# Binding a helix-and-loop surface on a Bacillota AAA domain-containing protein

This site asks a binder to cover exposed hydrophobic side chains while accommodating the charges and backbone groups right beside them. It spans helices and a loop on an AAA domain-containing protein from Bacillota. All structures and binding effects described here are predicted by computation, not measured.

Target sequence: MSNKIIVTSEKNNIGKSLYCVKISNELCSMEISKENKKVVIVEFSEKNKSIAEYLELEEQIIYDIKDALDGVCNIDQAIINISDKIDLLPTPRLKDKLSNVEMSSFNKLISELERSYDYIIIEAAKISKCYCINVKDINSIIILNNNEFSSLAQINDDFIVASENSIKNKFIIINKYDSSSAKKNEALNIKDFSKVFPEPILSFVKYDDKYDSLKSDYFLTKNNDELSKVIEDISKKIY

Starting minibinder, 74 residues: SLEVEVAEINGRVFLRVEKGNLKAAKLLDPEEMDDEGIDEFVENLMEDKGLTEEDGEQIRKAMKEFFKEYRKRH

Backbone model:
């Protein structure tokens, strides 16, 4: 059975794609066995900029995840390689193609991927409203958001889904943490989140404008920054 | 205009207030939020954020209605 991870957020541009690629890289780098562990990222979300766009690989896409789900192609025809041991099942280029996906189709897709991959990382929108994903089959969930007031309820909705389905590893990452606004009581602070959610599963990554203009090499290489430390800590627990 | 939200999330109570560029997000202690506690809290918030008396009345009303229902549940 493959290790299945969801990276989820209701918010756009919160860093789901970055976290999916970074976790994939970290899991691959942690392999100490002589076995080659393989990772696939299942990009099941619609957003402004896809993983393929961040990595400048759009021209390699012939079929997307919707084509595979609909049986237009075999799954391997939709998969592209993004790094040595990391593959991508890309989101459609056209908007509104991911609605009305049935759980049976998504389950079939995941079952086929389990034959070839040790890790399946699913990028998803709001998991509490993503009815085609069988949450009971998920080993780890990463709930990604920021410290705006609206984030609190959004995180809690997904945390409840994860808890009610007995997901073994649950993580909450407050990305783009605005400490200036928090100090002014204009946004939520660290203590606010700690009162609501268990401290051991909470991580905070400060906002940095470098993340607004990342180049493809940042995604694919290991760095020595606050985000990379959070990725390392979470990946060790997922491993 | 003034936006006021009082929300209970996983057993904790939060207040959001927005008016144009003015923003407040505050964790509330329900044990301190009787009518007098609410009045004191709103007075301090009005002073800190420069809100009008009319704004303060809107916030008081929202908080008092929320905690009236909150105390029925607890």
């Amino acid at each position: 059975m493959s290790n299945k991870i969801i990276v989820t957020s209701e918010k756009n541009n919160i860093g789901k794609s970055l976290y999916c690629v970074k976790i994939s890289n970290e899991l691959c780098s942690m392999e100490i066995s002589k076995e080659n562990k393989k990772v696939v990222i299942v990009e099941f979300s619609e957003k402004n900029k896809s993983i393929a766009e961040y990595l400048e690989l759009e021209e390699q896409i012939i079929y997307d995840i919707k084509d595979a789900l609909d049986g237009v192609c075999n799954i391997d025809q939709a998969i592209i390689n993004i790094s040595d041991k990391i593959d991508l099942l890309p989101t459609p280029r056209l908007k509104d193609k991911l609605s009305n996906v049935e759980m049976s189709s998504f389950n079939k897709l995941i079952s086929e991927l389990e034959r070839s991959y040790d890790y399946i990382i699913i990028e998803a929108a709001k998991i509490s409203k993503c009815y085609c994903i069988n949450v009971k089959d998920i080993n780890s969930i990463i709930i990604l958001n920021n410290n705006e007031f609206s984030s609190l309820a959004q995180i809690n909705d997904d945390f409840i889904v994860a808890s009610e389905n007995s997901i073994k590893n649950k993580f909450i990452i407050i990305n783009k943490y605005d400490s200036s606004s928090a100090k002014k009581n204009e946004a939520l602070n660290i203590k606010d989140f700690s009162k609501v959610f268990p401290e051991p599963i909470l991580s905070f990554v400060k906002y940095d404008d470098k993340y607004d203009s990342l180049k493809s090499d940042y995604f694919l290489t290991k760095n020595n920054d606050e985000l990379s430390k959070v990725i390392e800590d979470i990946s060790k627990k997922i491993y | 205009s003034l936006e006021v939200e009082v929300a209970e999330i996983n057993g904790r109570v939060f207040l959001r207030v927005e008016k144009g560029n003015l923003k407040a997000a505050k964790l509330l202690d329900p044990e301190e939020m009787d009518d007098e506690g609410i009045d004191e809290f709103v007075e301090n918030l009005m002073e800190d954020k420069g809100l009008t008396e009319e704004d303060g009345e809107q916030i008081r009303k929202a908080m008092k209605e929320f905690f009236k229902e909150y105390r029925k549940r607890h």

The binder presents a three-stranded sheet. Its I9 and F14 cover a largely nonpolar target patch that includes F149, L152 and V196. Its third strand runs along the target loop from N185 to L188, and its R12 and L27 meet target K195. Every change is made in the binder, and residues numbered 149 or above belong to the target.

## The sheet face over target F149

Step 1, R to Q at position 16 with A to V at position 25, is worth a look, because it improves predicted binding. Q16 rests on target F149 as the arginine does. V25 keeps the backbone hydrogen bond to target N185 and the contact with A187, and its branched side chain also reaches F149 and L188. Better filling of this nonpolar corner is a plausible cause, though this step alone cannot separate the changes. Both enter the parent sequence, the best design so far, on which each new step is built.

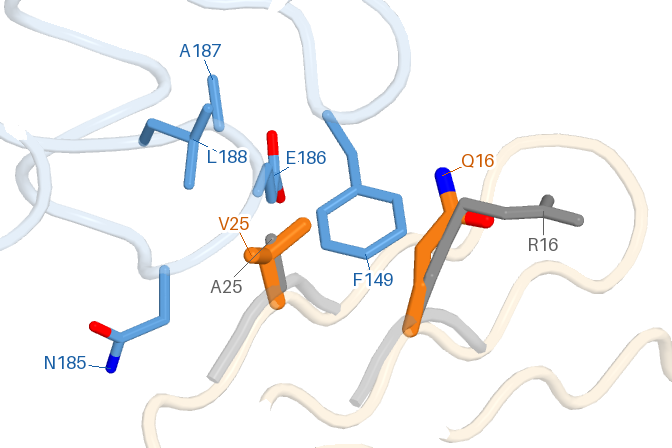
A to V at position 25 and R to Q at position 16, with old side chains gray, new ones orange, and target F149, N185, E186, A187 and L188 blue. These views use one predicted model apiece and draw its polar contacts as dashes; only those that persist from model to model count as bonds in the text.

When introduced together in step 2, E to I at position 5 and F to R at position 14 severely impair predicted binding. In the parent sequence, E5 only grazes target F149, whereas F14 lies among F149, L152, L188, D192 and V196. The variant has no reliably modelled placement, so its contacts are unknown. Putting a charge in that mostly hydrophobic setting is the likelier problem. Neither change is kept.

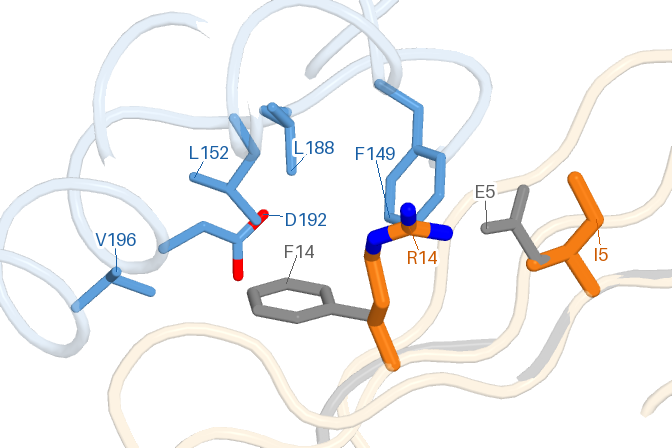
F to R at position 14 and E to I at position 5, overlaid on the parent pose with target F149, L152, L188, D192 and V196.

## The binder lysines beside the target loop

Note on step 3, K to Y at position 23: predicted binding falls sharply. K23 lies against target E186, and the tyrosine variant cannot be placed with confidence. A flexible, positive side chain probably suits this acidic neighbor better than a bulky neutral ring. The lysine stays.

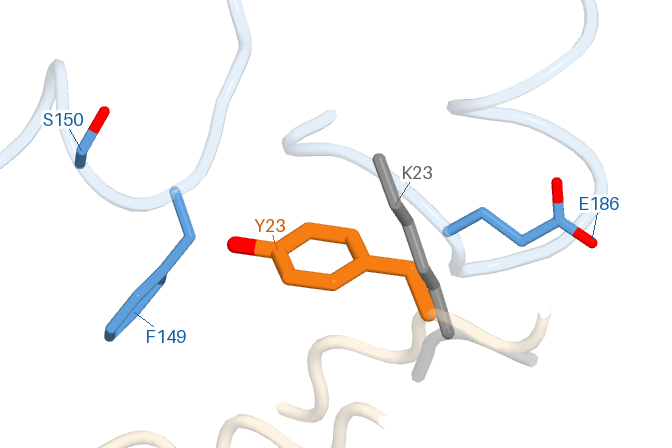
K to Y at position 23, overlaid on the parent pose with target F149, S150 and E186.

Step 4, K to Q at position 49, deserves attention because it greatly weakens modelled binding. K49 reaches from the binder's first helix to hydrogen-bond with the backbone of target K184. With glutamine, no dependable complex emerges. Glutamine can also donate a hydrogen bond, so the lysine's reach or charge may be what matters. K49 is retained.

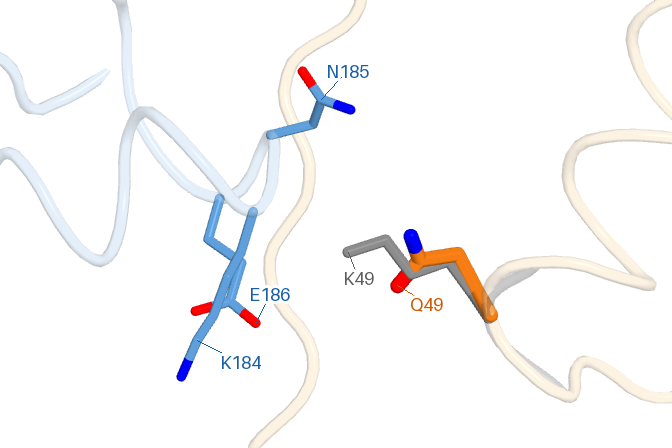
K to Q at position 49, overlaid on the parent pose with target K184, N185 and E186.

## The first strand and the edge at target K195

Introduced in step 5, V to F at position 6 and K to R at position 64 improve predicted binding. V6 has no stable target contact and F6 only brushes F149, while position 64, in the second helix, has none with either residue. Nearby, binder E5 and A7 settle against target F149 and I9 reaches V196, although R12 loses its hydrogen bond to the K195 backbone. The benefit may come indirectly from how the first strand sits, but neither change can be credited alone. Both are carried forward.

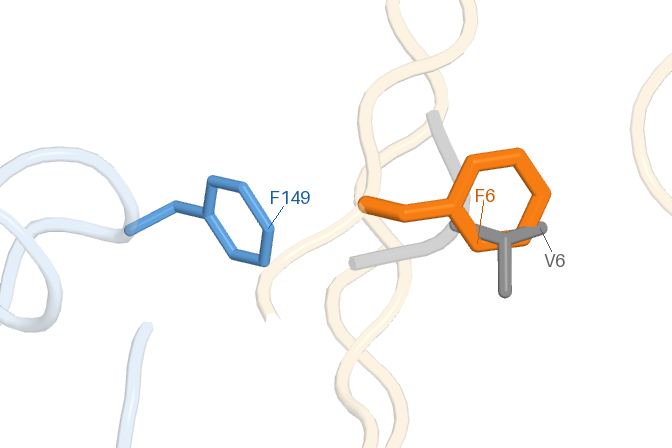
V to F at position 6, shown with target F149.

Note on step 6, I to F at position 9 with M to L at position 63: computed binding drops steeply. I9 contacts target L152, N156 and V196, and F9 keeps these and adds A153. Position 63 makes no lasting target contact before or after. The contacts do not explain the loss, though a crowded ring or disturbed packing within the binder could. The parent sequence is unchanged.

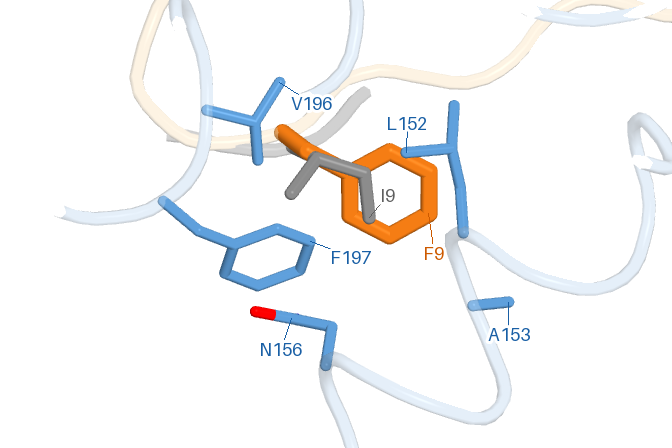
I to F at position 9, shown with target L152, A153, N156, V196 and F197.

Step 7, L to Y at position 27, merits a look because it strengthens predicted binding. Both residues lie against target K195. Binder R12 regains its hydrogen bond to that residue's backbone, while F14 loses contact with target L188. An aromatic ring plausibly offers a better surface for the lysine's long chain and positive tip than leucine does. Y27 joins the parent sequence.

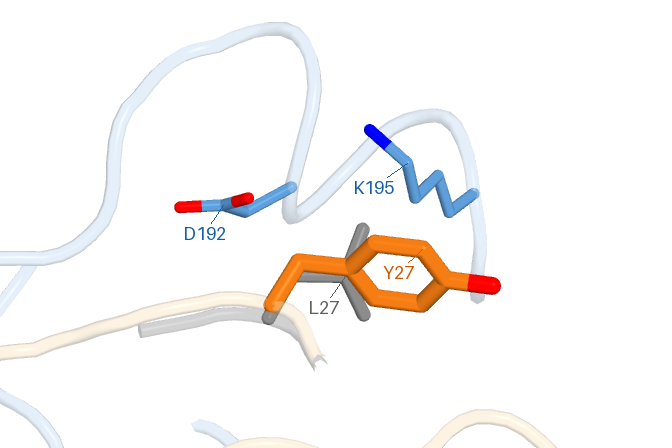
L to Y at position 27, shown with target D192 and K195.

When made in step 8, A to F at position 7 and Q to F at position 16 badly impair modelled binding. Position 7 extends its contact from target F149 to L152 and A153, and position 16 stays on F149. Binder I9 also gains target F197, and F14 regains L188. These added contacts do not account for the result, but two more rings around F149 may overfill the space. Both changes are dropped.

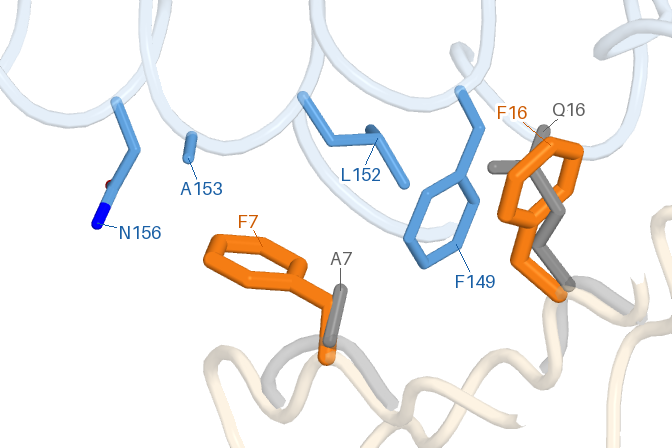
A to F at position 7 and Q to F at position 16, shown with target F149, L152, A153 and N156.

## The target helix from D192 to V196

Note on step 9, F to L at position 6 with Y to E at position 27: predicted binding goes down. Position 6 still only skims target F149. E27 forms a salt bridge with target K195 but sits near the like charge of D192. Binder R12 now lies close to the positive charge of K195, R12 and K49 lose their hydrogen bonds to the target backbone, and V25 leaves F149. Repulsion may outweigh the new salt bridge, although the change at position 6 could contribute. Neither is kept.

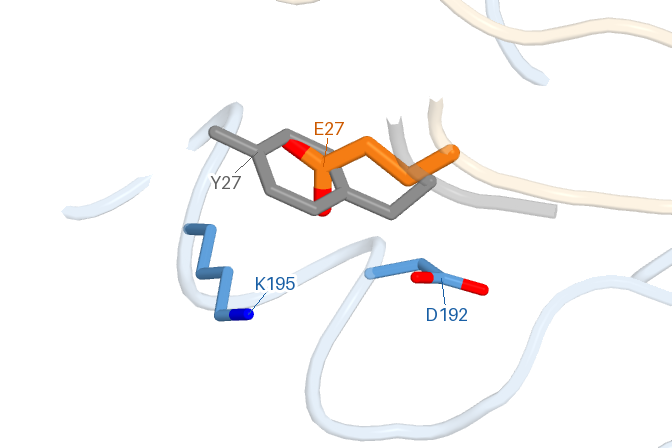
Y to E at position 27, shown with target D192 and K195.

Step 10, L to I at position 15 with Y to Q at position 27, is of interest because it weakens computed binding. Position 15 has only marginal contact with target F149 either way. Q27 merely brushes target D192 and K195, and R12 loses its bond to the K195 backbone, though F14 recovers L188. This fits a role for the tyrosine ring without isolating it. The parent sequence stands.

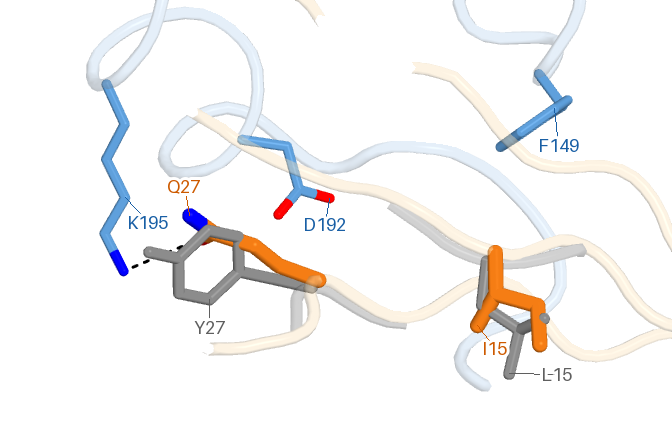
Y to Q at position 27 and L to I at position 15, shown with target F149, D192 and K195.

Introduced alone in step 11, N to V at position 10 strongly impairs predicted binding. N10, in the loop between the first two strands, hydrogen-bonds to the backbone of target V196 in the starting design but hardly touches that residue in the current parent. The variant's placement is uncertain, and so faint a contact explains little. Asparagine can adopt turn geometries that valine disfavors, so the loop's shape may be at stake. N10 stays.

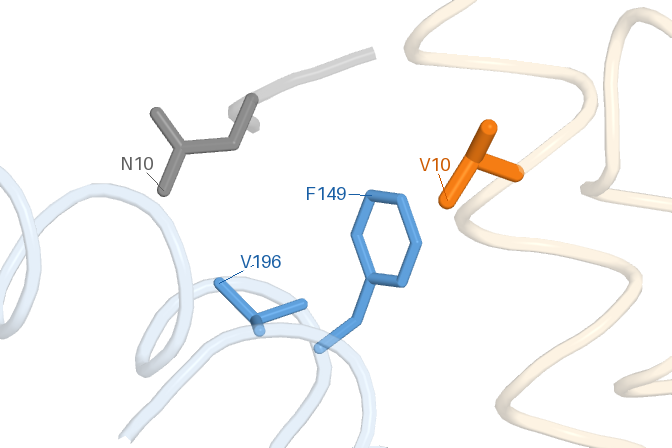
N to V at position 10, overlaid on the parent pose with target F149 and V196.

Note on step 12, F to Y at position 14 with K to R at position 26: modelled binding declines. Y14 keeps the phenylalanine's contacts, adds target L188 and hydrogen-bonds to D192. Position 26 trades packing against target N185 for a hydrogen bond to its backbone. Binder I9 gains contacts too, but Y27 leaves target K195 and K49 loses its bond to K184. The new hydrogen bonds may not repay those losses or the cost of burying a hydroxyl. Neither change is adopted.

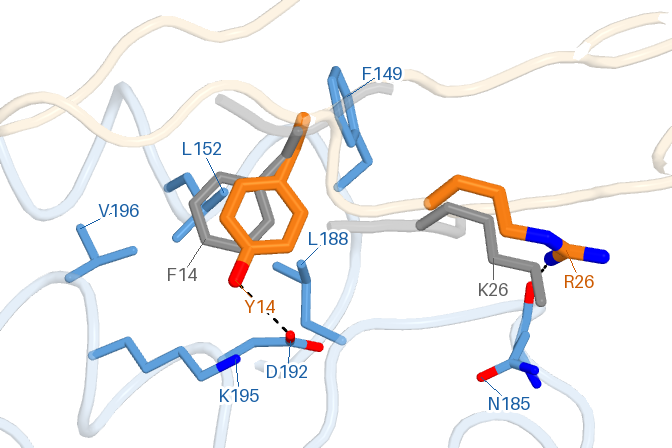
F to Y at position 14 and K to R at position 26, shown with target F149, L152, N185, L188, D192, K195 and V196.

Step 13, Y to R at position 27, is worth examining because it sharply reduces predicted binding. Where tyrosine rests on target K195, arginine only grazes N185. Binder R12 loses its bond to K195, V25 loses L188, and K26 loses N185. A positive side chain probably avoids the target lysine and unsettles the third strand. Y27 is retained.

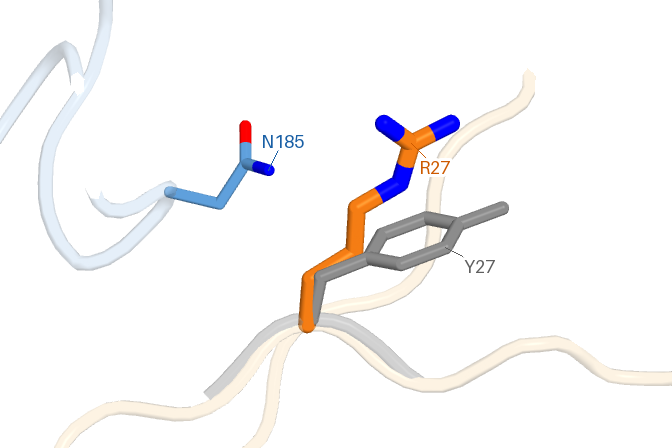
Y to R at position 27, with the parent binder overlaid on the new pose beside target N185.

## The second and third strands

When introduced in step 14, Q to R at position 16 has no appreciable effect on predicted binding. Either side chain lies against target F149. This reversal suggests that V25 supplies the gain in step 1, although the surrounding sequence now differs. The parent sequence keeps Q16.

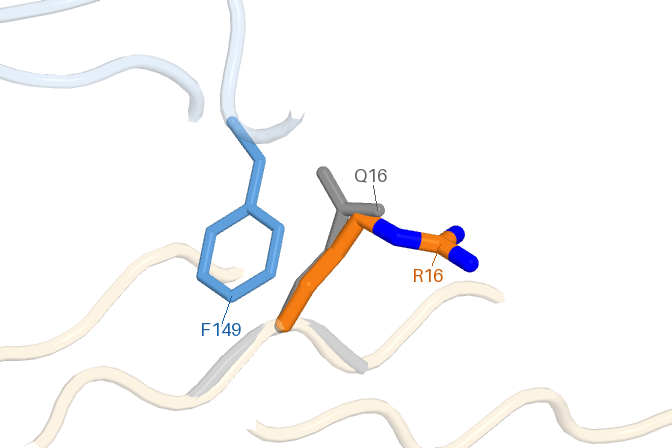
Q to R at position 16, shown with target F149.

Note on step 15, K to L at position 23 with V to A at position 25: computed binding goes down. L23 only skims target N185 and E186, where lysine sits against E186. A25 keeps the backbone bond to N185 and contact with A187, but gives up F149, E186 and L188. Binder K49 also exchanges its bond to target K184 for contact with E186. Both the emptier corner and the missing charge could contribute, and neither change is kept.

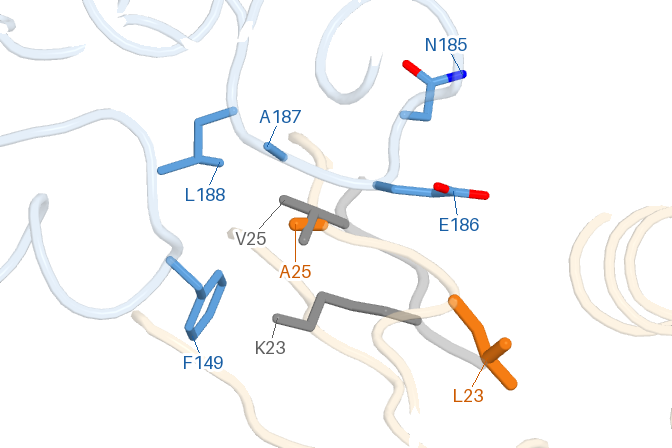
V to A at position 25 and K to L at position 23, shown with target F149, N185, E186, A187 and L188.

Step 16, R to K at position 12 with K to I at position 26, is worth a look, because it leaves predicted binding about the same. K12 still lies against target K195 and V196 but lacks arginine's hydrogen bond to the backbone, and I26 gives up the contact with target N185. Those interactions appear dispensable, unless the changes offset each other. The parent sequence keeps R12 and K26.

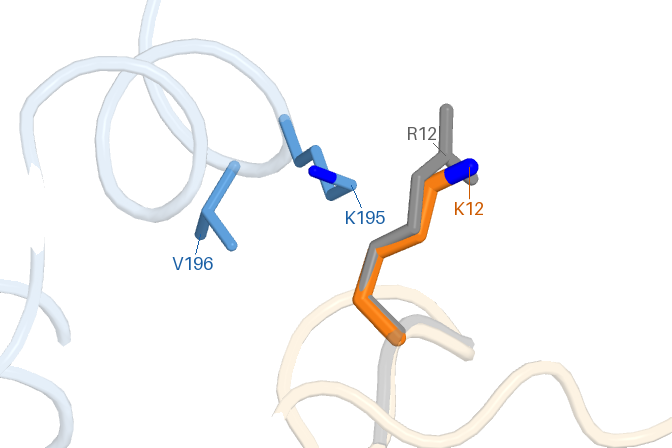
R to K at position 12, shown with target K195 and V196.

Introduced in step 17, K to E at position 23 and A to S at position 24 greatly impair modelled binding. In the parent sequence, K23 meets target E186 and A24 only brushes N185. The variant yields no trustworthy bound arrangement. Repulsion between E23 and target E186 is a reasonable inference, though the serine is not tested separately. Both changes are discarded.

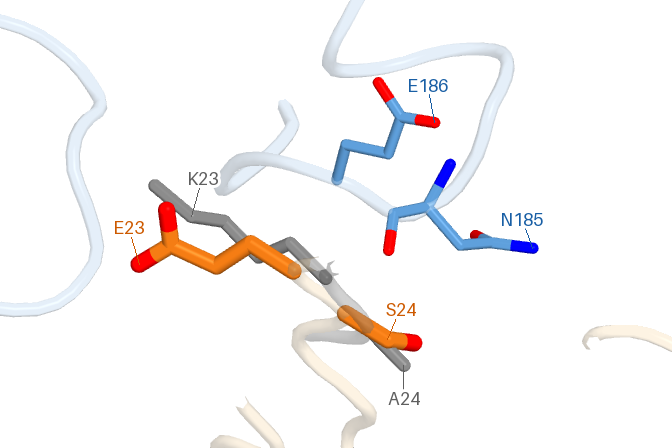
K to E at position 23 and A to S at position 24, overlaid on the parent pose with target N185 and E186.

## The whole interface

The best design is the parent sequence from step 7. It carries V to F at position 6, R to Q at position 16, A to V at position 25, L to Y at position 27 and K to R at position 64. It is predicted to bind far better than the start, with a confidently modelled interface.

Final sequence: SLEVEFAEINGRVFLQVEKGNLKAVKYLDPEEMDDEGIDEFVENLMEDKGLTEEDGEQIRKAMREFFKEYRKRH

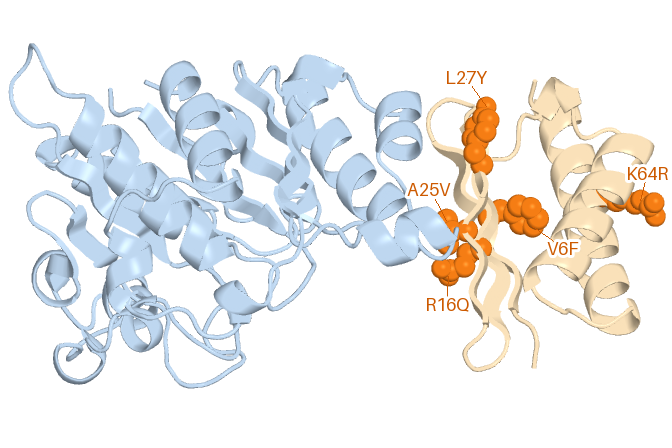
The final complex, with the target pale blue, the binder pale orange, and side chains that differ from the start as orange spheres.

The predictions favor a closely fitted nonpolar center, with binder I9 and F14 over the target patch of F149, L152 and V196, and a small A7 beside them. Along the target loop, they favor valine at position 25, filling the corner by F149 and L188 while its backbone pairs with N185. At the rim, they favor tyrosine at position 27 against target K195, lysine at position 23 beside E186, and lysine at position 49 reaching the K184 backbone. Asparagine is preferred to valine in the binder loop at position 10, while positions 12, 16 and 26 show some tolerance.

The predictions disfavor replacing K23 or K49, or putting arginine at position 27. With less certainty, because the changes come in pairs, they also disfavor glutamate or glutamine at position 27, a charge or hydroxyl at position 14, and extra rings at positions 7, 9 and 16. On this surface, an added contact, hydrogen bond or salt bridge does not by itself mean stronger predicted binding.